# Shaping a helical minibinder against MshC

The target is the MSHA biogenesis protein MshC from Shewanellaceae: MVLLGILAVTALPRFIGTSSFSAYSVRSEFISALRQLQQQALSNTDQCYRMNVTQAGYQAEVSASCDTTYQALNPLSLSTSRIEWPNGTQVQFASSGAESFVLNFDRQGITQACNGRCINIIAGDSVGIDISAEGYIY

The starting design is a 92-residue minibinder: KVVVVIIIKAIIELIKQQIKLQIRQARVKKQSKEGKKMLKKAKKKSKRKTRRSRLLKKLPQQQKEELQELKEQQKKQKKELLILIIILIILQ

This is the structural model for those sequences.
């Protein structure tokens, strides 16, 4: 009885609670970063904004000339230009399954990359981020 | 002997996750503050673009919901940590 209780408490939170918790916390932070970038695009229509996502993490970027030269958008992070995915987390573009992709937001806050389920976040469980045709991120 | 080592490793992992969660809360809070500043500036400039103003109005509430989600996850993790500490005390 005592040994079974100890094993359940030590094993169960590691596999169920921590992994699920990490997926939801990653979604909360990433969706907040996406919404902030969208707000930048709505506020500063003279510049182009994108979210650059890789297997290592994500980075908000800005281009004053709207060409291929993008610079890191530091105001979205505390101290770094890139935010890393936690260990065991896989972030994919929903339509292709790609782990490296870019989301551009136009001056009306709309991305042409997706309509509906846009991003899947996979860890101990799977959560998603949807982007509507009107630009709502949820 | 071996059980104590397993429990200590679990406590260390939970402490690591608490630190990561606090960093995430700080980022979301900063993003929310900067978002509110930009919303005020956008409202002054963009009185004629009514279709996109709905998107701008919804952002502060959405950011508040995400911060509350992170705080709730932090509370759950603290409860798990407390349970592990109690079990360690019982084993001694």

The site on MshC is mostly helical. A largely polar stretch from Ser25 to Gln39 leads to Leu42, with Tyr136 on a nearby strand and Leu76, Leu78 and Ile83 in flanking loops. The binder meets this surface with two helices.

Nothing here is measured: all structures and effects on binding are computed predictions. Each round alters the current lead, the best design so far, and its substitutions carry forward only if they improve on it.

## Along the target's polar stretch

Round 1. In the L70Q variant, predicted recognition of the target is poorer. Leu70, on binder helix 2, rests against target Ser25 and Ser28, whereas the glutamine version cannot be placed reliably. Even beside serines, nonpolar packing seems useful.

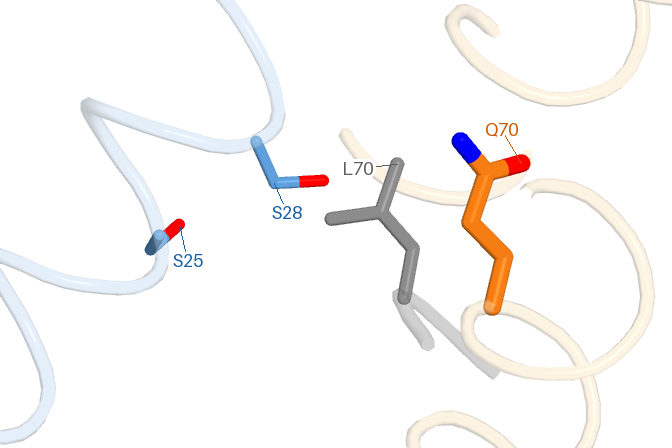
L70Q beside target Ser25 and Ser28, with the old side chain gray, the new one orange and target residues blue. The close-ups each come from a single predicted structure, whose polar contacts are dashed; only those that persist from model to model count as bonds in the text.

Round 2. Carrying G35Q, the binder is expected to bind less well than the current lead. Gly35 on helix 1 makes a backbone hydrogen bond to target Gln39. The variant has no dependable pose, perhaps because a side chain crowds this close approach.

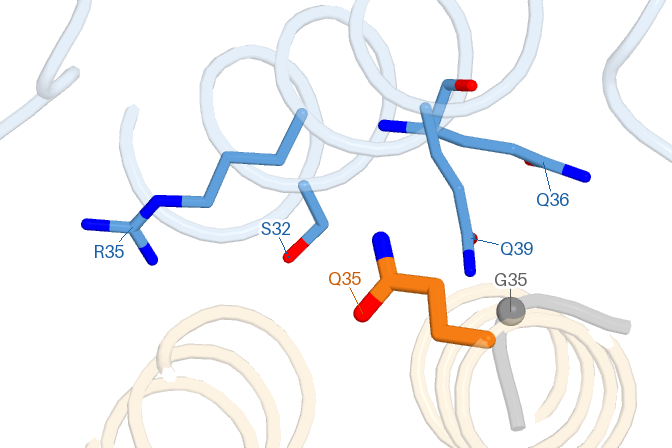
G35Q with target Ser32, Arg35, Gln36 and Gln39.

## The flanking loops and the Leu42 patch

Round 3. The I23E/R27N/L55W/I83A form is predicted to grip the target less tightly. In the lead, binder Arg27 forms a salt bridge with target Glu29, and binder Leu55 meets target Leu42, Gly135 and Tyr136; neither replaced isoleucine makes lasting contact. No convincing complex emerges, and no single substitution can be blamed.

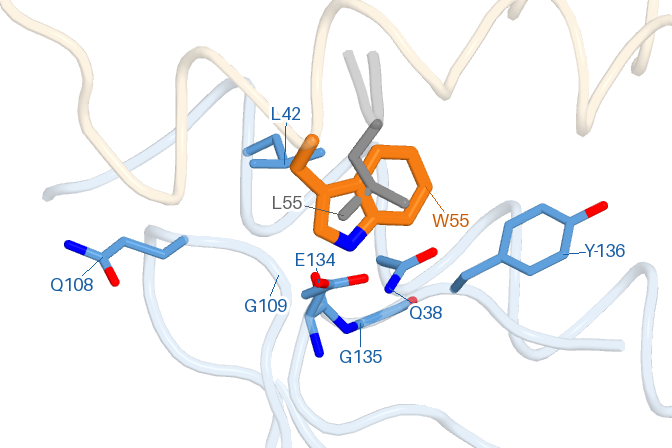
L55W among target residues including Leu42, Gly135 and Tyr136.

Round 4. R27K has a neutral influence on predicted binding. Lysine gives up the arginine's contacts with target Glu29, Leu78 and Ile83. The binder shifts and gains hydrogen bonds to target Ser28 and Gln39, which may compensate.

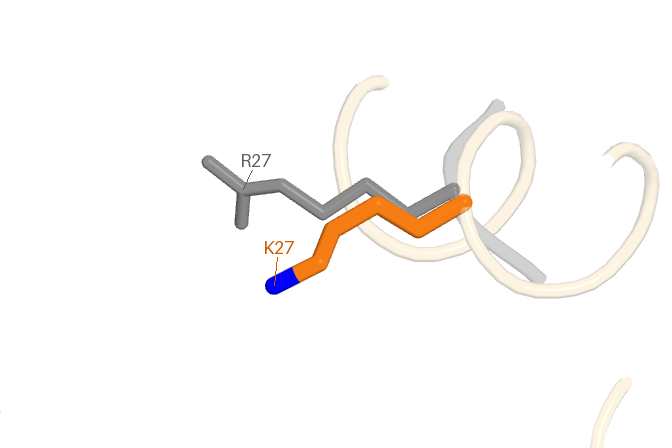
R27K, with the old binder laid onto the new pose.

Round 5. R54D renders the binder less potent in modelled binding. Arg54 on helix 2 only grazes target Tyr136, and the variant's placement is uncertain, so the contacts do not explain the loss.

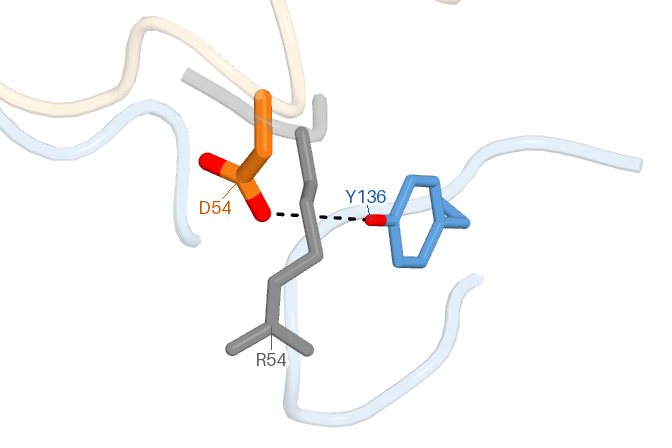
R54D beside target Tyr136.

Round 6. In the L56N variant, computed recognition is poorer. Binder Leu56 lies against target Gln39 and Leu42. Polar asparagine probably covers that leucine badly, although there is no trustworthy pose to inspect.

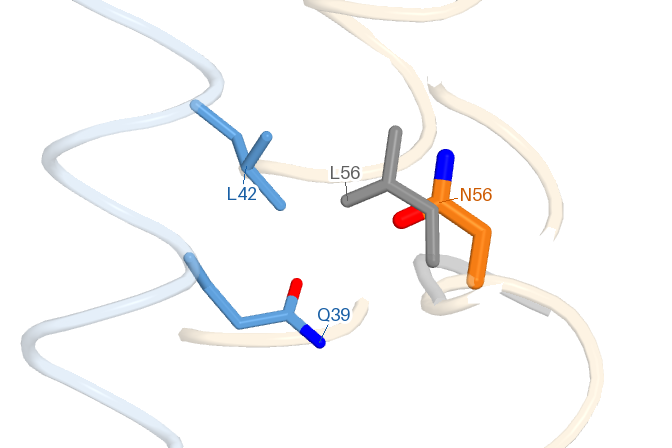
L56N with target Gln39 and Leu42.

## Around target Arg35 and Gln36

Round 7. Carrying A10K/Q62G/E66D/I87L, the binder improves in predicted binding and becomes the current lead. Unlike alanine, Lys10 reaches target Phe15 and hydrogen bonds to its backbone. Gly62 keeps only the backbone bond to target Arg35, while the shorter Asp66 retains the salt bridge to Arg35 but loses the one to target Arg27. Binder Leu87 makes no lasting contact. Credit belongs to the set.

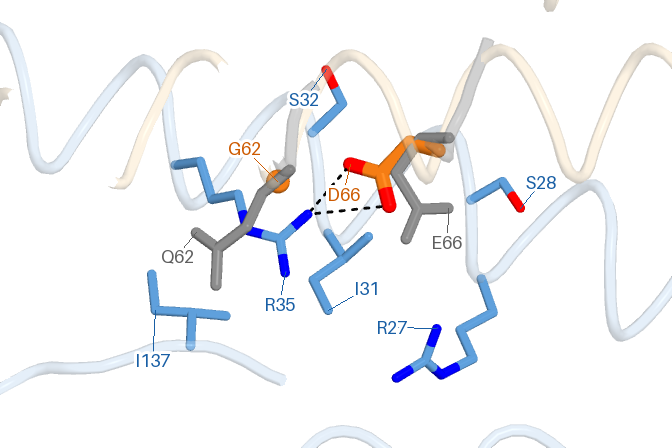
E66D and Q62G near target Arg27, Ser28, Ser32 and Arg35.

Round 8. The R27V form is predicted to grip far more tightly and takes over as lead. The pose shifts, and this helix 1 position trades target Glu29 and Ile83 for Gln36, Pro75 and Leu76. Binder Gln17 now hydrogen bonds to target Glu29. A compact, uncharged residue plausibly lets the helix settle against the nonpolar loop.

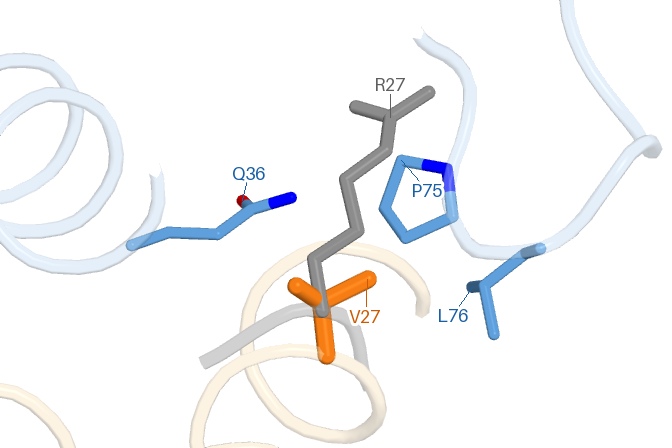
R27V with target Gln36, Pro75 and Leu76, the old binder laid onto the new pose.

## Both sides of the central helix

Round 9. L55Y strongly disfavors modelled binding. Binder Leu55 nestles among target Gln38, Leu42, Gly109, Gly135 and Tyr136. Tyrosine adds a hydrogen bond to Gln38 but loses the last three partners, suggesting that its ring fits this hollow poorly.

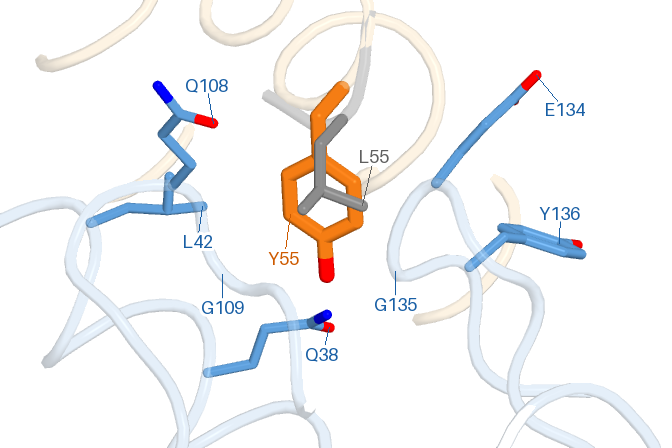
L55Y among target Gln38, Leu42, Gly109, Gly135 and Tyr136.

Round 10. Q25R/V27Q/E34Q/Q73L leaves predicted binding potency about the same. Binder Gln27 still touches target Gln36 and Leu76, though not Pro75. Binder Leu73 gives up hydrogen bonds to target Ser25 and Ser28 while lying against Phe21 and Ser25. Binder positions 25 and 34 make little or no contact either way.

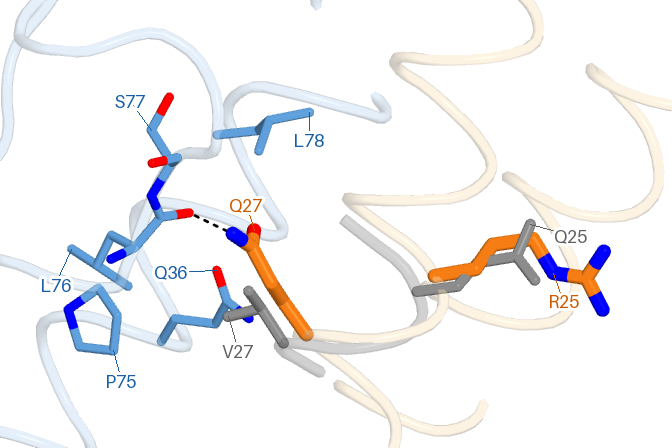
V27Q and Q25R, with target Gln36, Pro75, Leu76 and Leu78.

Round 11. In the V27L/M38I/G62W/D66S variant, predicted recognition is far poorer. In a shifted pose, binder Leu27 moves toward target Glu29 and Ile83, and position 38 leaves target Leu42 and Ser43 for Gln39 and Gln40. Trp62 leans on target Arg35 and Tyr136, while Ser66 loses the Arg35 salt bridge. Added bulk and lost charge are both plausible causes.

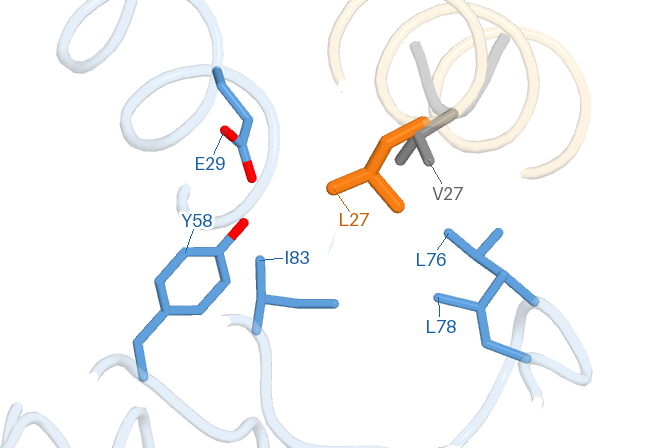
V27L near target Glu29, Leu76 and Ile83, the old binder laid onto the new pose.

Round 12. Carrying M38Q/R51L/Q63W/Q77F, the binder is severely impaired in computed binding. In the lead, Met38 covers target Leu42 and Ser43, Arg51 brushes target Ile110, Gln63 hydrogen bonds to target Gln39, and Gln77 meets target Phe21. Without a reliable variant structure, the cause stays open.

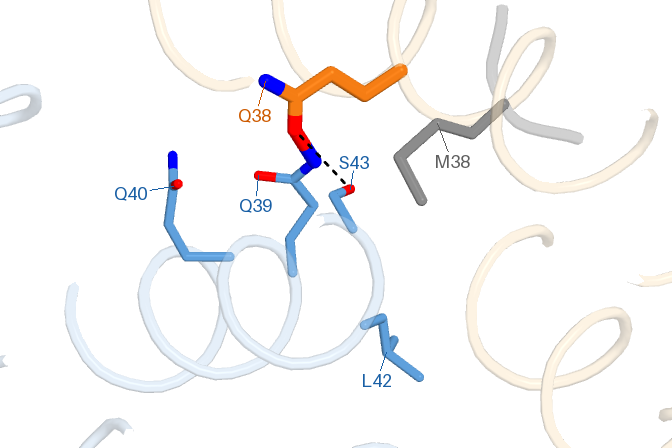
M38Q with target Gln39, Gln40, Leu42 and Ser43.

Round 13. The I23K/Q31D/Q73L form is expected to grip more tightly and becomes the current lead. Binder position 23 moves from target Leu76 to Leu78, Asp31 keeps only a backbone bond to target Gln39, and Leu73 rests on target Ser25 without glutamine's hydrogen bonds. Q73L also appears in the neutral round 10, so its own contribution is unclear.

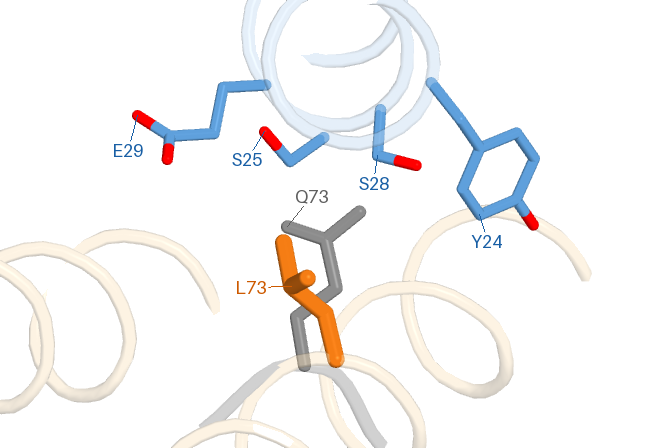
Q73L with target Tyr24, Ser25, Ser28 and Glu29.

## Target Phe15 and Gln39

Round 14. I6T/E13K/L59Y/E80D strongly disfavors predicted binding. In the lead, these positions respectively contact target Phe15, Ser20, the Arg35 and Gln39 pair, and Arg14. The variant finds no credible arrangement. Crowding by binder Tyr59 is one possibility among several.

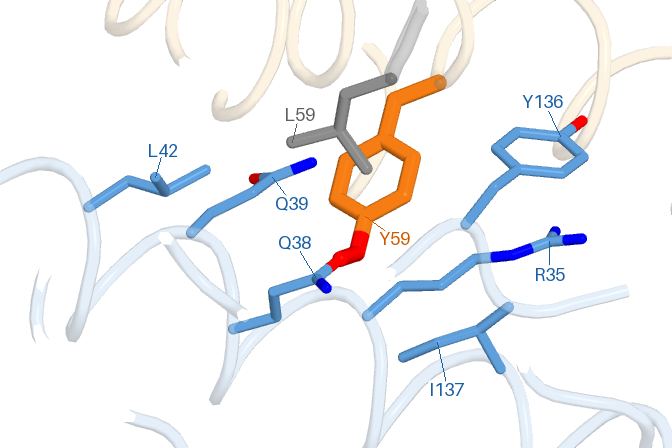
L59Y near target Arg35, Gln39, Leu42 and Tyr136.

Round 15. Q63F renders the binder less potent in computed binding. Gln63 on helix 2 hydrogen bonds to target Gln39, whereas phenylalanine lies across target Arg35, Gln36 and Gln39. Binder Arg24 also loses contacts. An aromatic ring seems ill suited to this polar surface.

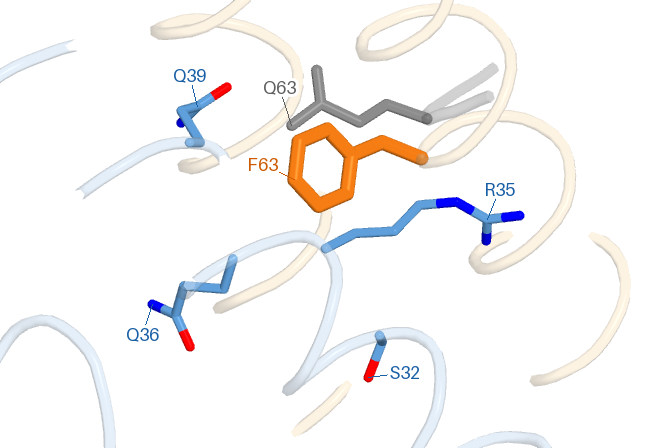
Q63F with target Ser32, Arg35, Gln36 and Gln39.

Round 16. In the L21I/L56F/L87Y variant, modelled recognition is far poorer. Binder position 21 loses target Glu29, while Phe56 still meets target Leu42. Position 87 leaves target Phe15 for Leu7 and Ala8, and binder Ile6 and Ile7 lose Phe15 too. Uncovering that ring may contribute.

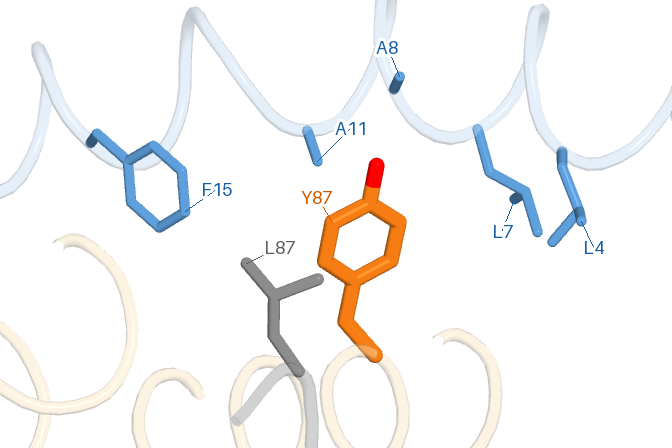
L87Y near target Leu4, Leu7, Ala8 and Phe15.

## Between target Glu29 and the Leu76 loop

Round 17. Carrying K20R, the binder improves in predicted binding and becomes the current lead. Arginine keeps lysine's salt bridge to target Glu29 and adds packing against target Leu76, Leu78 and Ile83. Binder Arg24 now pairs with Glu29 as well. Arginine's longer reach and flat end group probably let it serve both surfaces.

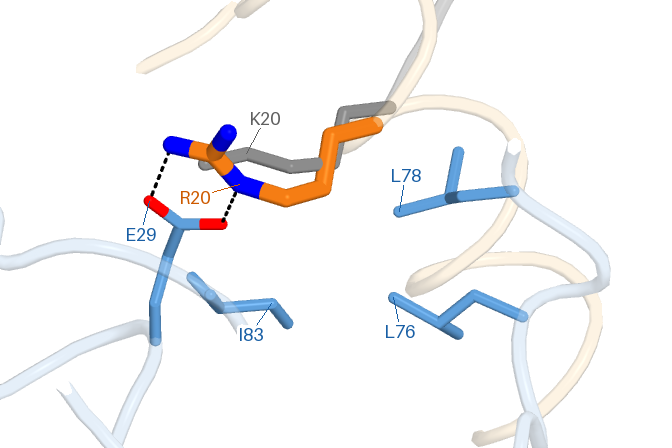
K20R with target Glu29, Leu76, Leu78 and Ile83.

Round 18. The K23I/E34Q/R51P/Q63Y form is predicted to grip less tightly. Binder Ile23 loses lysine's packing against target Leu76 and Leu78 and its hydrogen bond to the Ser77 backbone. Binder Gln34 and Tyr63 preserve hydrogen bonds to target Ser43 and Gln39. Pro51 loses only glancing contacts but may distort helix 2, where Leu56 and Leu59 both lose some packing.

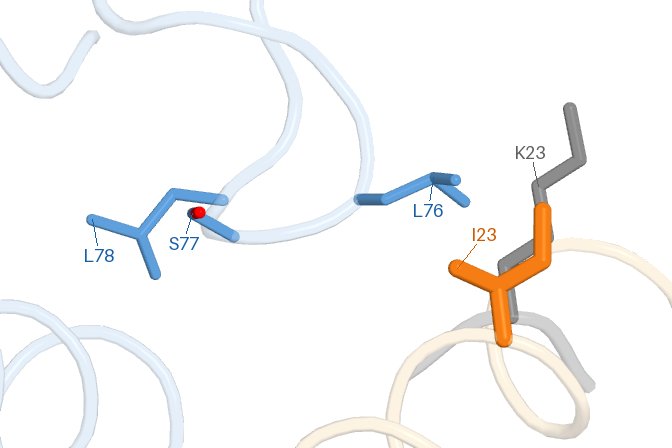
K23I with target Leu76, Ser77 and Leu78.

## The whole interface

The best design is the lead from round 17, predicted to bind far better than the start. It carries A10K/K20R/I23K/R27V/Q31D/Q62G/E66D/Q73L/I87L.

Its sequence is: KVVVVIIIKKIIELIKQQIRLQKRQAVVKKDSKEGKKMLKKAKKKSKRKTRRSRLLKKLPQGQKEDLQELKELQKKQKKELLILIILLIILQ

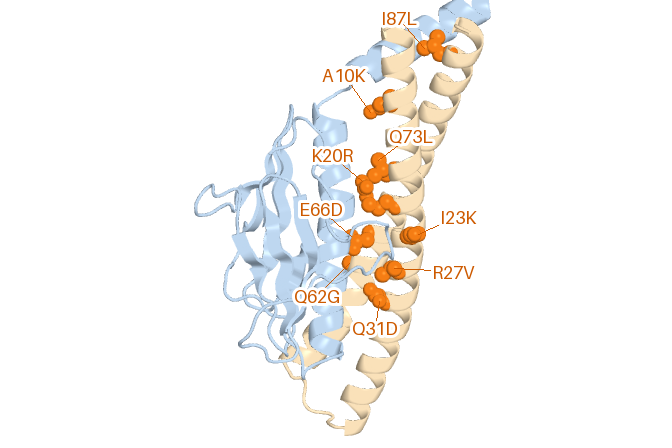
The final complex, with the target pale blue, the binder pale orange and side chains that differ from the start as orange spheres.

On binder helix 1, the predictions favor arginine at 20, spanning target Glu29 and the nonpolar loops, and compact valine at 27 against target Gln36 and Leu76. Single substitutions support both choices, as well as glycine at 35 in the starting design. Binder Arg24 adds a salt bridge, and Lys23 holds the loop, though its support comes only from combined changes.

On helix 2, they favor leucines at 55 and 56 against target Leu42, leucine at 70, and glutamine at 63 facing target Gln39. With less direct evidence, binder Leu59, Gly62 and an acidic residue at 66 suit target Arg35, while aliphatic residues at binder positions 7, 84 and 87 cover target Phe15.

The predictions argue against aromatic rings at binder positions 55 and 63, polar amides at 56 and 70, aspartate at 54, and a long, positive side chain at 27. They also caution against gaining a hydrogen bond at the cost of close packing.